A binder for this site on the gamma subunit of a bacterial 2-oxoacid:ferredoxin oxidoreductase faces a mixed surface, where acidic, basic and nonpolar side chains lie close together across helices, strands and loops. Covering nonpolar groups is generally favorable, but any polar group stripped of water needs a new partner.

Target sequence: MAFKYSIRLSGAGGHGLIQAARILAEAAAIYDNKNAAESCSYGPEARGSSSRAEIVISDEAIDSPKIEAIDLLMALTQEAFDKYIKDLGPSGIVVTDCRVQTGDELKSRKVYSAPFMEIAEKECGQPAMVNIVALGFFSEVSGIVSKKSIRQAILARAPKMSESTYIQAYEAGSKAAKQQLDKQEYQAKK

Starting minibinder, 63 residues: EEEEFEEITARLYDAENNRLVAELRAIVKPEDLEDTVDALDEIIEERPGYDEFIITFNFKRRR

The two are predicted to dock like this:
Amino acid sequence: MAFKYSIRLSGAGGHGLIQAARILAEAAAIYDNKNAAESCSYGPEARGSSSRAEIVISDEAIDSPKIEAIDLLMALTQEAFDKYIKDLGPSGIVVTDCRVQTGDELKSRKVYSAPFMEIAEKECGQPAMVNIVALGFFSEVSGIVSKKSIRQAILARAPKMSESTYIQAYEAGSKAAKQQLDKQEYQAKK
Amino acid sequence: EEEEFEEITARLYDAENNRLVAELRAIVKPEDLEDTVDALDEIIEERPGYDEFIITFNFKRRR
Repeated sequence: MAFKYSIRLSGAGGHGLIQAARILAEAAAIYDNKNAAESCSYGPEARGSSSRAEIVISDEAIDSPKIEAIDLLMALTQEAFDKYIKDLGPSGIVVTDCRVQTGDELKSRKVYSAPFMEIAEKECGQPAMVNIVALGFFSEVSGIVSKKSIRQAILARAPKMSESTYIQAYEAGSKAAKQQLDKQEYQAKK
Repeated sequence: EEEEFEEITARLYDAENNRLVAELRAIVKPEDLEDTVDALDEIIEERPGYDEFIITFNFKRRR
């Protein structure tokens, strides 16, 4: 049975989410032997205030990158969460920065959070790495693209002198995701 | 001799009218990918004065 998995990365303009989406699409298509497309929406309100990028991954050819329902929403800001949560699919997963308030309506959903900005700044020494931290988190939570394939795509784009910083950010995001998965697995057993 | 190429297809959609406006293709080495995507993005963004539009990129390894 064919699959189609739709991802929306969203936040503020300085979060590098368009670059992260491009890395993820390359990881899926080039290194993980899947079909992928990424898209960005532009408009007067979107310029300079919020940013979103969308990725579709599938076993089959992607003729249109149109997303009808989101399978994984990553929202790094409250504004992005409020704007895009309405597009979440019936089984969709939510990933947010820890400052985002999701409310009680998502109690039946898989919701993961992490201090993405603090991880980038404090653990990686560079707030600009928040997009790579997000990729690490995504890789662990979703499992849709192998961790190795995403790592290969990151290294293909990283400046040679910065490769270790990029991998540190990627691994920090993965570590944060593992902690969240362990926490929720423990609670579900009760 | 061990060169691999990627085909990038960039598309501009008029979101208000739900139609494809432009399609651009490039065949590049992997190390040129990011710069090529940025250049295509800039070209597409300069085209029309639509209020809302969508830019998509499809990545395909060329045989």

All structures and outcomes here are computed predictions, and none has been tested in the laboratory. Each round mutates the parent sequence, meaning the best binder so far.

## Round 1: F57Y

Problem: What does F57Y achieve by adding a hydroxyl to a ring in the binder's third strand?

Solution: The modelled interaction is about the same, so F57 stays. Neither version has a reliable placement on the target, leaving no contacts to compare.

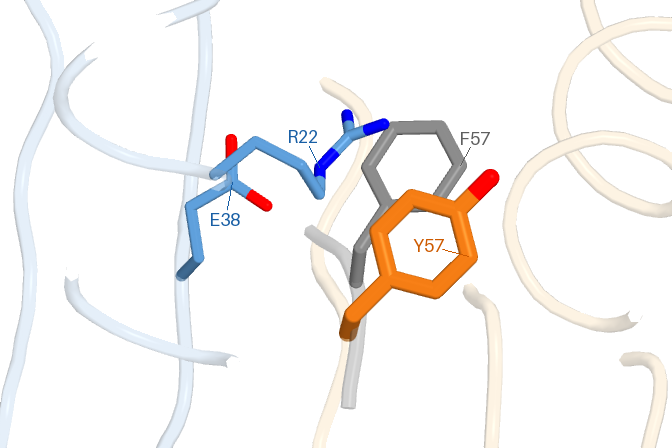
F57Y is shown with the old side chain gray, the new one orange, and target R22 and E38 blue. In every panel, a dashed line is a polar contact in that particular model; the text goes by what most predictions agree on, which may be fewer bonds.

## Round 2: D41L

Problem: D41L replaces an acid in the binder's first helix with a hydrocarbon. Does it matter?

Solution: It is predicted to be harmless but no help, and is set aside. The binder's position is uncertain with either residue.

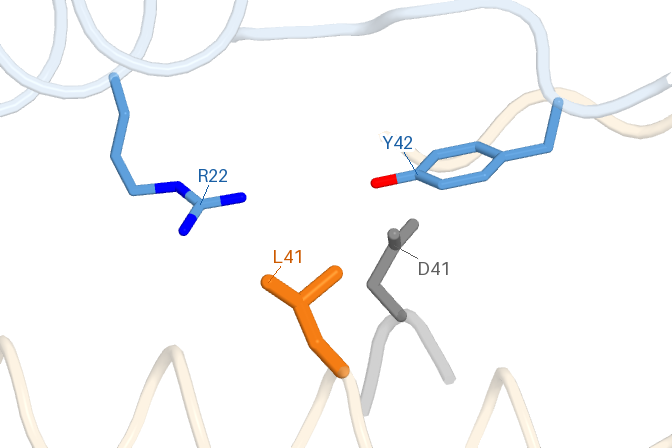
D41L appears with target R22 and Y42.

## Round 3: I55V

Problem: What follows when I55V trims one carbon from a side chain in the third strand?

Solution: The prediction hardly changes, and the parent sequence keeps I55. There is still no dependable docking to interpret.

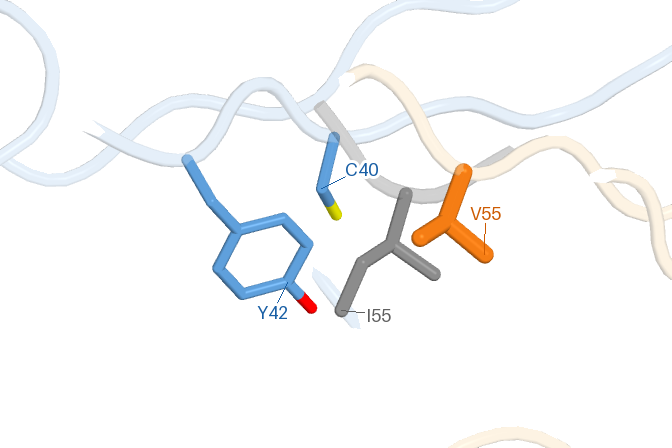
I55V is drawn with target C40 and Y42.

## Round 4: E34K

Problem: E34K reverses a charge in the first helix. How does the binder fare?

Solution: The reversal is predicted to be neutral and is not kept. Neither charge gives the binder a well-defined place on the target.

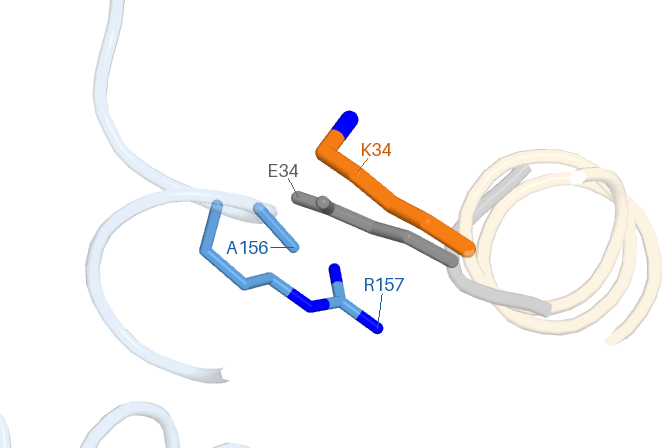
E34K is shown with target A156 and R157, the old binder overlaid on the new pose.

## Round 5: I55F

Problem: What is the effect of placing an aromatic ring in the third strand with I55F?

Solution: The modelled interaction gets weaker, so I55 remains. Both placements are too uncertain for contacts to explain the loss.

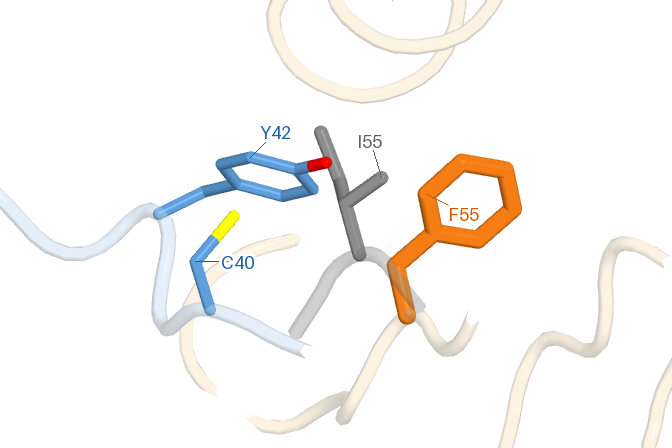
I55F appears with target C40 and Y42.

## Round 6: E34I

Problem: What happens when E34I makes this first-helix position nonpolar?

Solution: The modelled interaction gets stronger, and E34I enters the parent sequence. The binder now has a credible placement, with I34 resting against target E26 and R157. Both have hydrocarbon stems beneath their charged tips, which may suit isoleucine better than either glutamate or lysine.

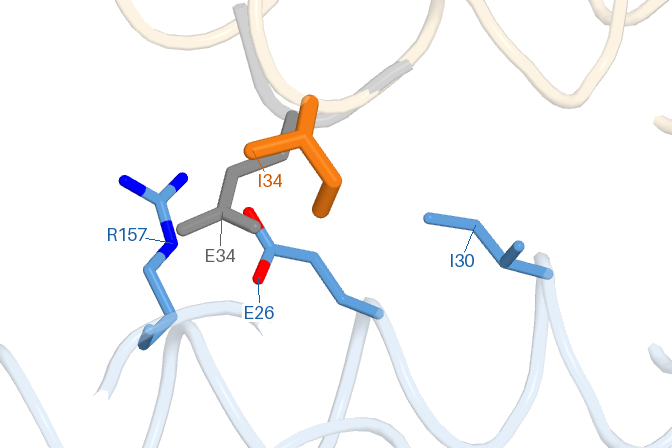
E34I is shown with target E26, I30 and R157, the old binder overlaid on the new pose.

## Round 7: V37R

Problem: V37R puts a long, positive side chain on the next helical turn. What results?

Solution: The modelled interaction holds level, and V37 stays. Valine lies against target R22. Arginine keeps that contact and adds salt bridges to target E26 and E38, but also brings its charge near target R22 and R157. Attraction and repulsion plausibly cancel.

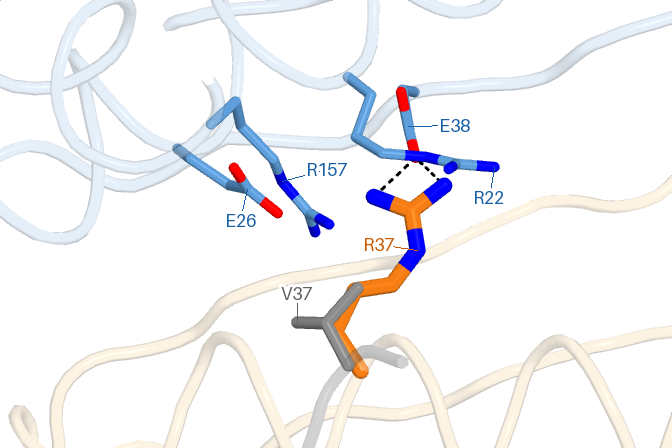
V37R is drawn with target R22, E26, E38 and R157.

## Round 8: I55T

Problem: How does the third strand take the smaller, more polar side chain of I55T?

Solution: The mutation is predicted to be harmless, though it is not adopted. Both residues form a backbone hydrogen bond with target C40 and lean on target Y42. Threonine, like valine, shares isoleucine's branch at the beta carbon, a strand-favoring shape that may explain why both are tolerated.

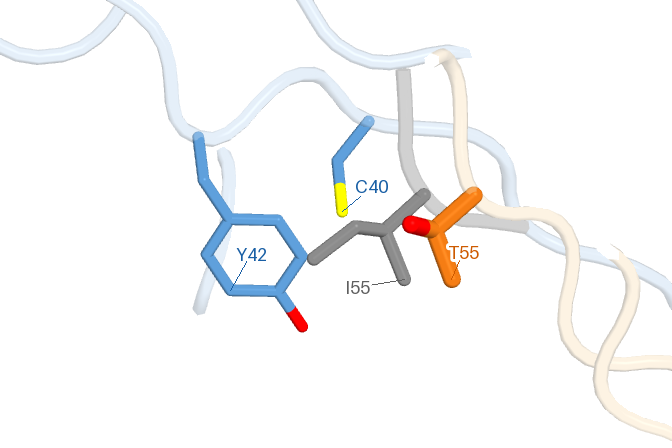
I55T appears with target C40 and Y42.

## Round 9: E6Q

Problem: E6Q turns an acid in the binder's first strand into an amide. Does anything change?

Solution: Predicted binding is much the same, so E6 is retained. Glutamate only grazes target A29, whereas glutamine hydrogen-bonds to its backbone. Binder K60 and R61 also gain contacts with target A61 and K34, respectively. The new hydrogen bond may merely replace one with water.

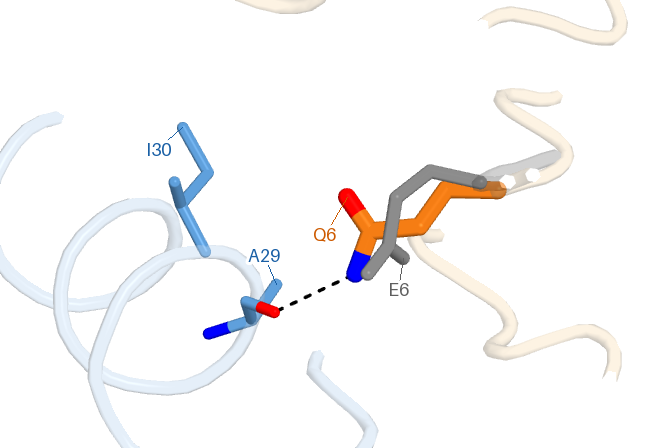
E6Q is shown with target A29 and I30.

## Round 10: F53I

Problem: What comes of F53I, which trades a ring for a branched chain in the third strand?

Solution: It is predicted to be helpful and is carried forward. The side chain still meets target Y42, but the binder shifts, and this residue's backbone hydrogen bond moves from target Y42 to C40. Binder D51 now pairs with target Y42, while binder I55 leaves target C40 and Y42 to pair with E38. Binder I54 gains contact with target P65, and binder I34 loses target E26.

In effect, the strand pairing slides by two residues. The gain may come from this new alignment as much as from the isoleucine's own contacts.

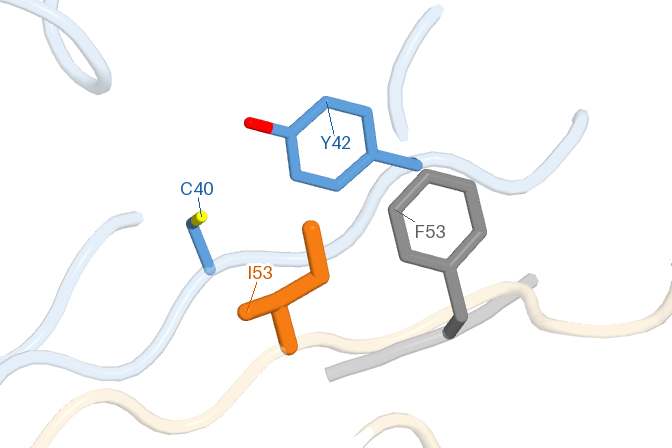
F53I is shown with target C40 and Y42, the old binder overlaid on the new pose.

## Round 11: E52I

Problem: E52I puts isoleucine at the neighboring strand position. What is the outcome?

Solution: The modelled interaction is essentially unchanged, and E52 stays. Glutamate skims target S39 through Y42, and isoleucine skims S39 through S41. Neither seems close enough for its chemistry to count.

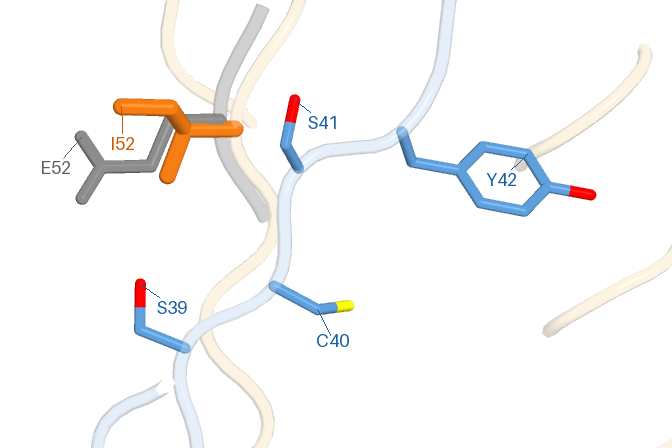
E52I appears with target S39, C40, S41 and Y42.

## Round 12: F59R

Problem: Farther along the third strand, F59R exchanges a ring for a positive charge. How does it compare?

Solution: The modelled interaction strengthens, and R59 joins the parent sequence. Phenylalanine touches target N33 and bonds through its backbone to target N35. Arginine preserves both contacts, reaches target K34, and hydrogen-bonds to the side chain and backbone of target N33. A hydrogen-bond donor probably suits this polar loop better, even though binder I55 loses its packing against target E38.

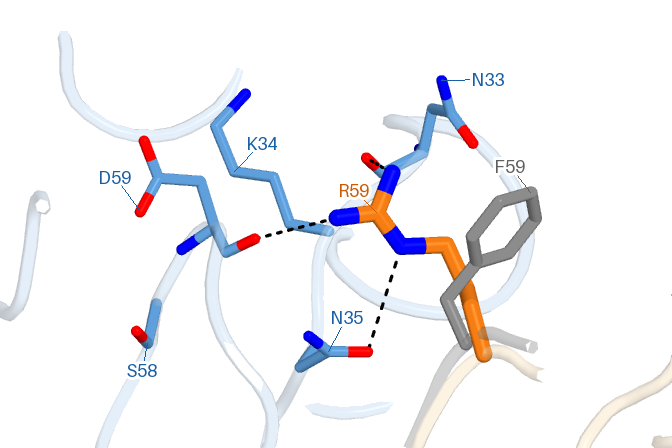
F59R is drawn with target N33, K34, N35, S58 and D59.

## Round 13: I53V

Problem: Does shortening a third-strand side chain with I53V make a difference?

Solution: It is predicted to be harmless, with no gain to displace I53. Valine keeps the backbone bond to target C40 and the contact with target Y42, so the extra carbon appears dispensable.

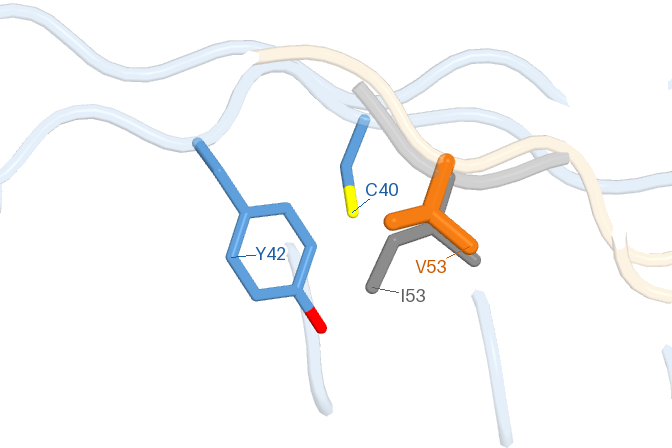
I53V appears with target C40 and Y42.

## Round 14: E52I

Problem: How does E52I behave now that the parent sequence carries R59?

Solution: Again the prediction is level, and E52 remains. Glutamate brushes target C40 through Y42, and isoleucine makes similarly faint contact with target S39 through S41, probably burying little surface.

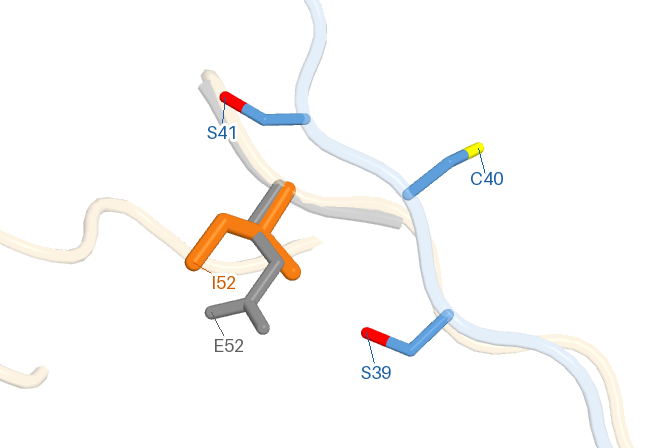
E52I is shown with target S39, C40 and S41.

## Round 15: E6I

Problem: E6I replaces the first-strand acid with a branched hydrocarbon. What follows?

Solution: The modelled interaction gets much stronger, and the mutation is kept. Isoleucine settles against target A29, which glutamate scarcely reaches. Binder L33, V37 and F57 also gain contacts with target E26, R22 and A25, respectively. Since glutamine brought no gain on an earlier parent sequence, removing the charge seems insufficient. Nonpolar packing may be what seats the binder along this target helix.

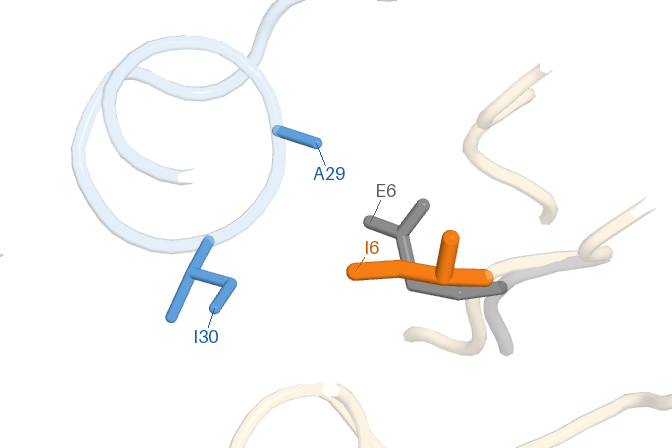
E6I is drawn with target A29 and I30.

## Round 16: I55A

Problem: What happens when I55A cuts this third-strand side chain to a methyl group?

Solution: The mutation is predicted to be very harmful, so I55 stays. The backbone bond to target E38 survives, but binder L33 loses contact with target E26, and binder T56 with target I62. Beta branching may hold the strand in shape, as valine and threonine are tolerated while alanine and phenylalanine are not. That inference is tentative because the comparisons span different parent sequences and poses.

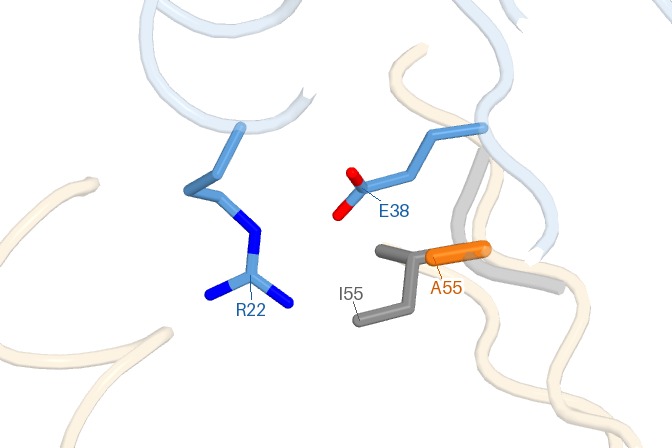
I55A appears with target R22 and E38.

## What the predictions favor

The best design carries E6I/E34I/F53I/F59R. Its interface is confidently predicted, and its modelled interaction is far stronger than that of the start.

Final sequence: EEEEFIEITARLYDAENNRLVAELRAIVKPEDLIDTVDALDEIIEERPGYDEIIITFNRKRRR

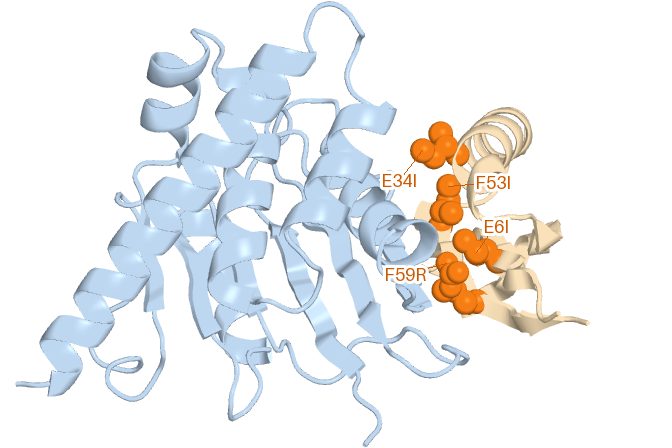
The final complex shows the target in pale blue and the binder in pale orange, with side chains that differ from the start as orange spheres.

The predictions favor a binder strand that pairs with the target's backbone, joining binder D51, I53, I55 and F57 to target Y42, C40, E38 and A36, respectively. Beta-branched residues suit binder positions 53 and 55. Alongside them, binder I54 rests on target S39 and P65, and binder T56 on target A37 and I62. At binder position 59, arginine supplies hydrogen bonds around target N33.

Against the target helix, isoleucine is favored at binder positions 6 and 34. In the final model, binder I6 and F57 cover target A29, binder L33 and I34 meet target E26 and I30, and binder V37 touches target R22. Binder D38 and D41 form salt bridges with target R157 and R22, respectively, though no round tests them in this pose.

The predictions argue against phenylalanine at binder positions 53, 55 and 59, alanine at 55, and glutamate at 6 or 34. They show no reward for a hydrophobic residue at 52, which hardly reaches the target, or for arginine at 37, where new salt bridges come with like charges nearby.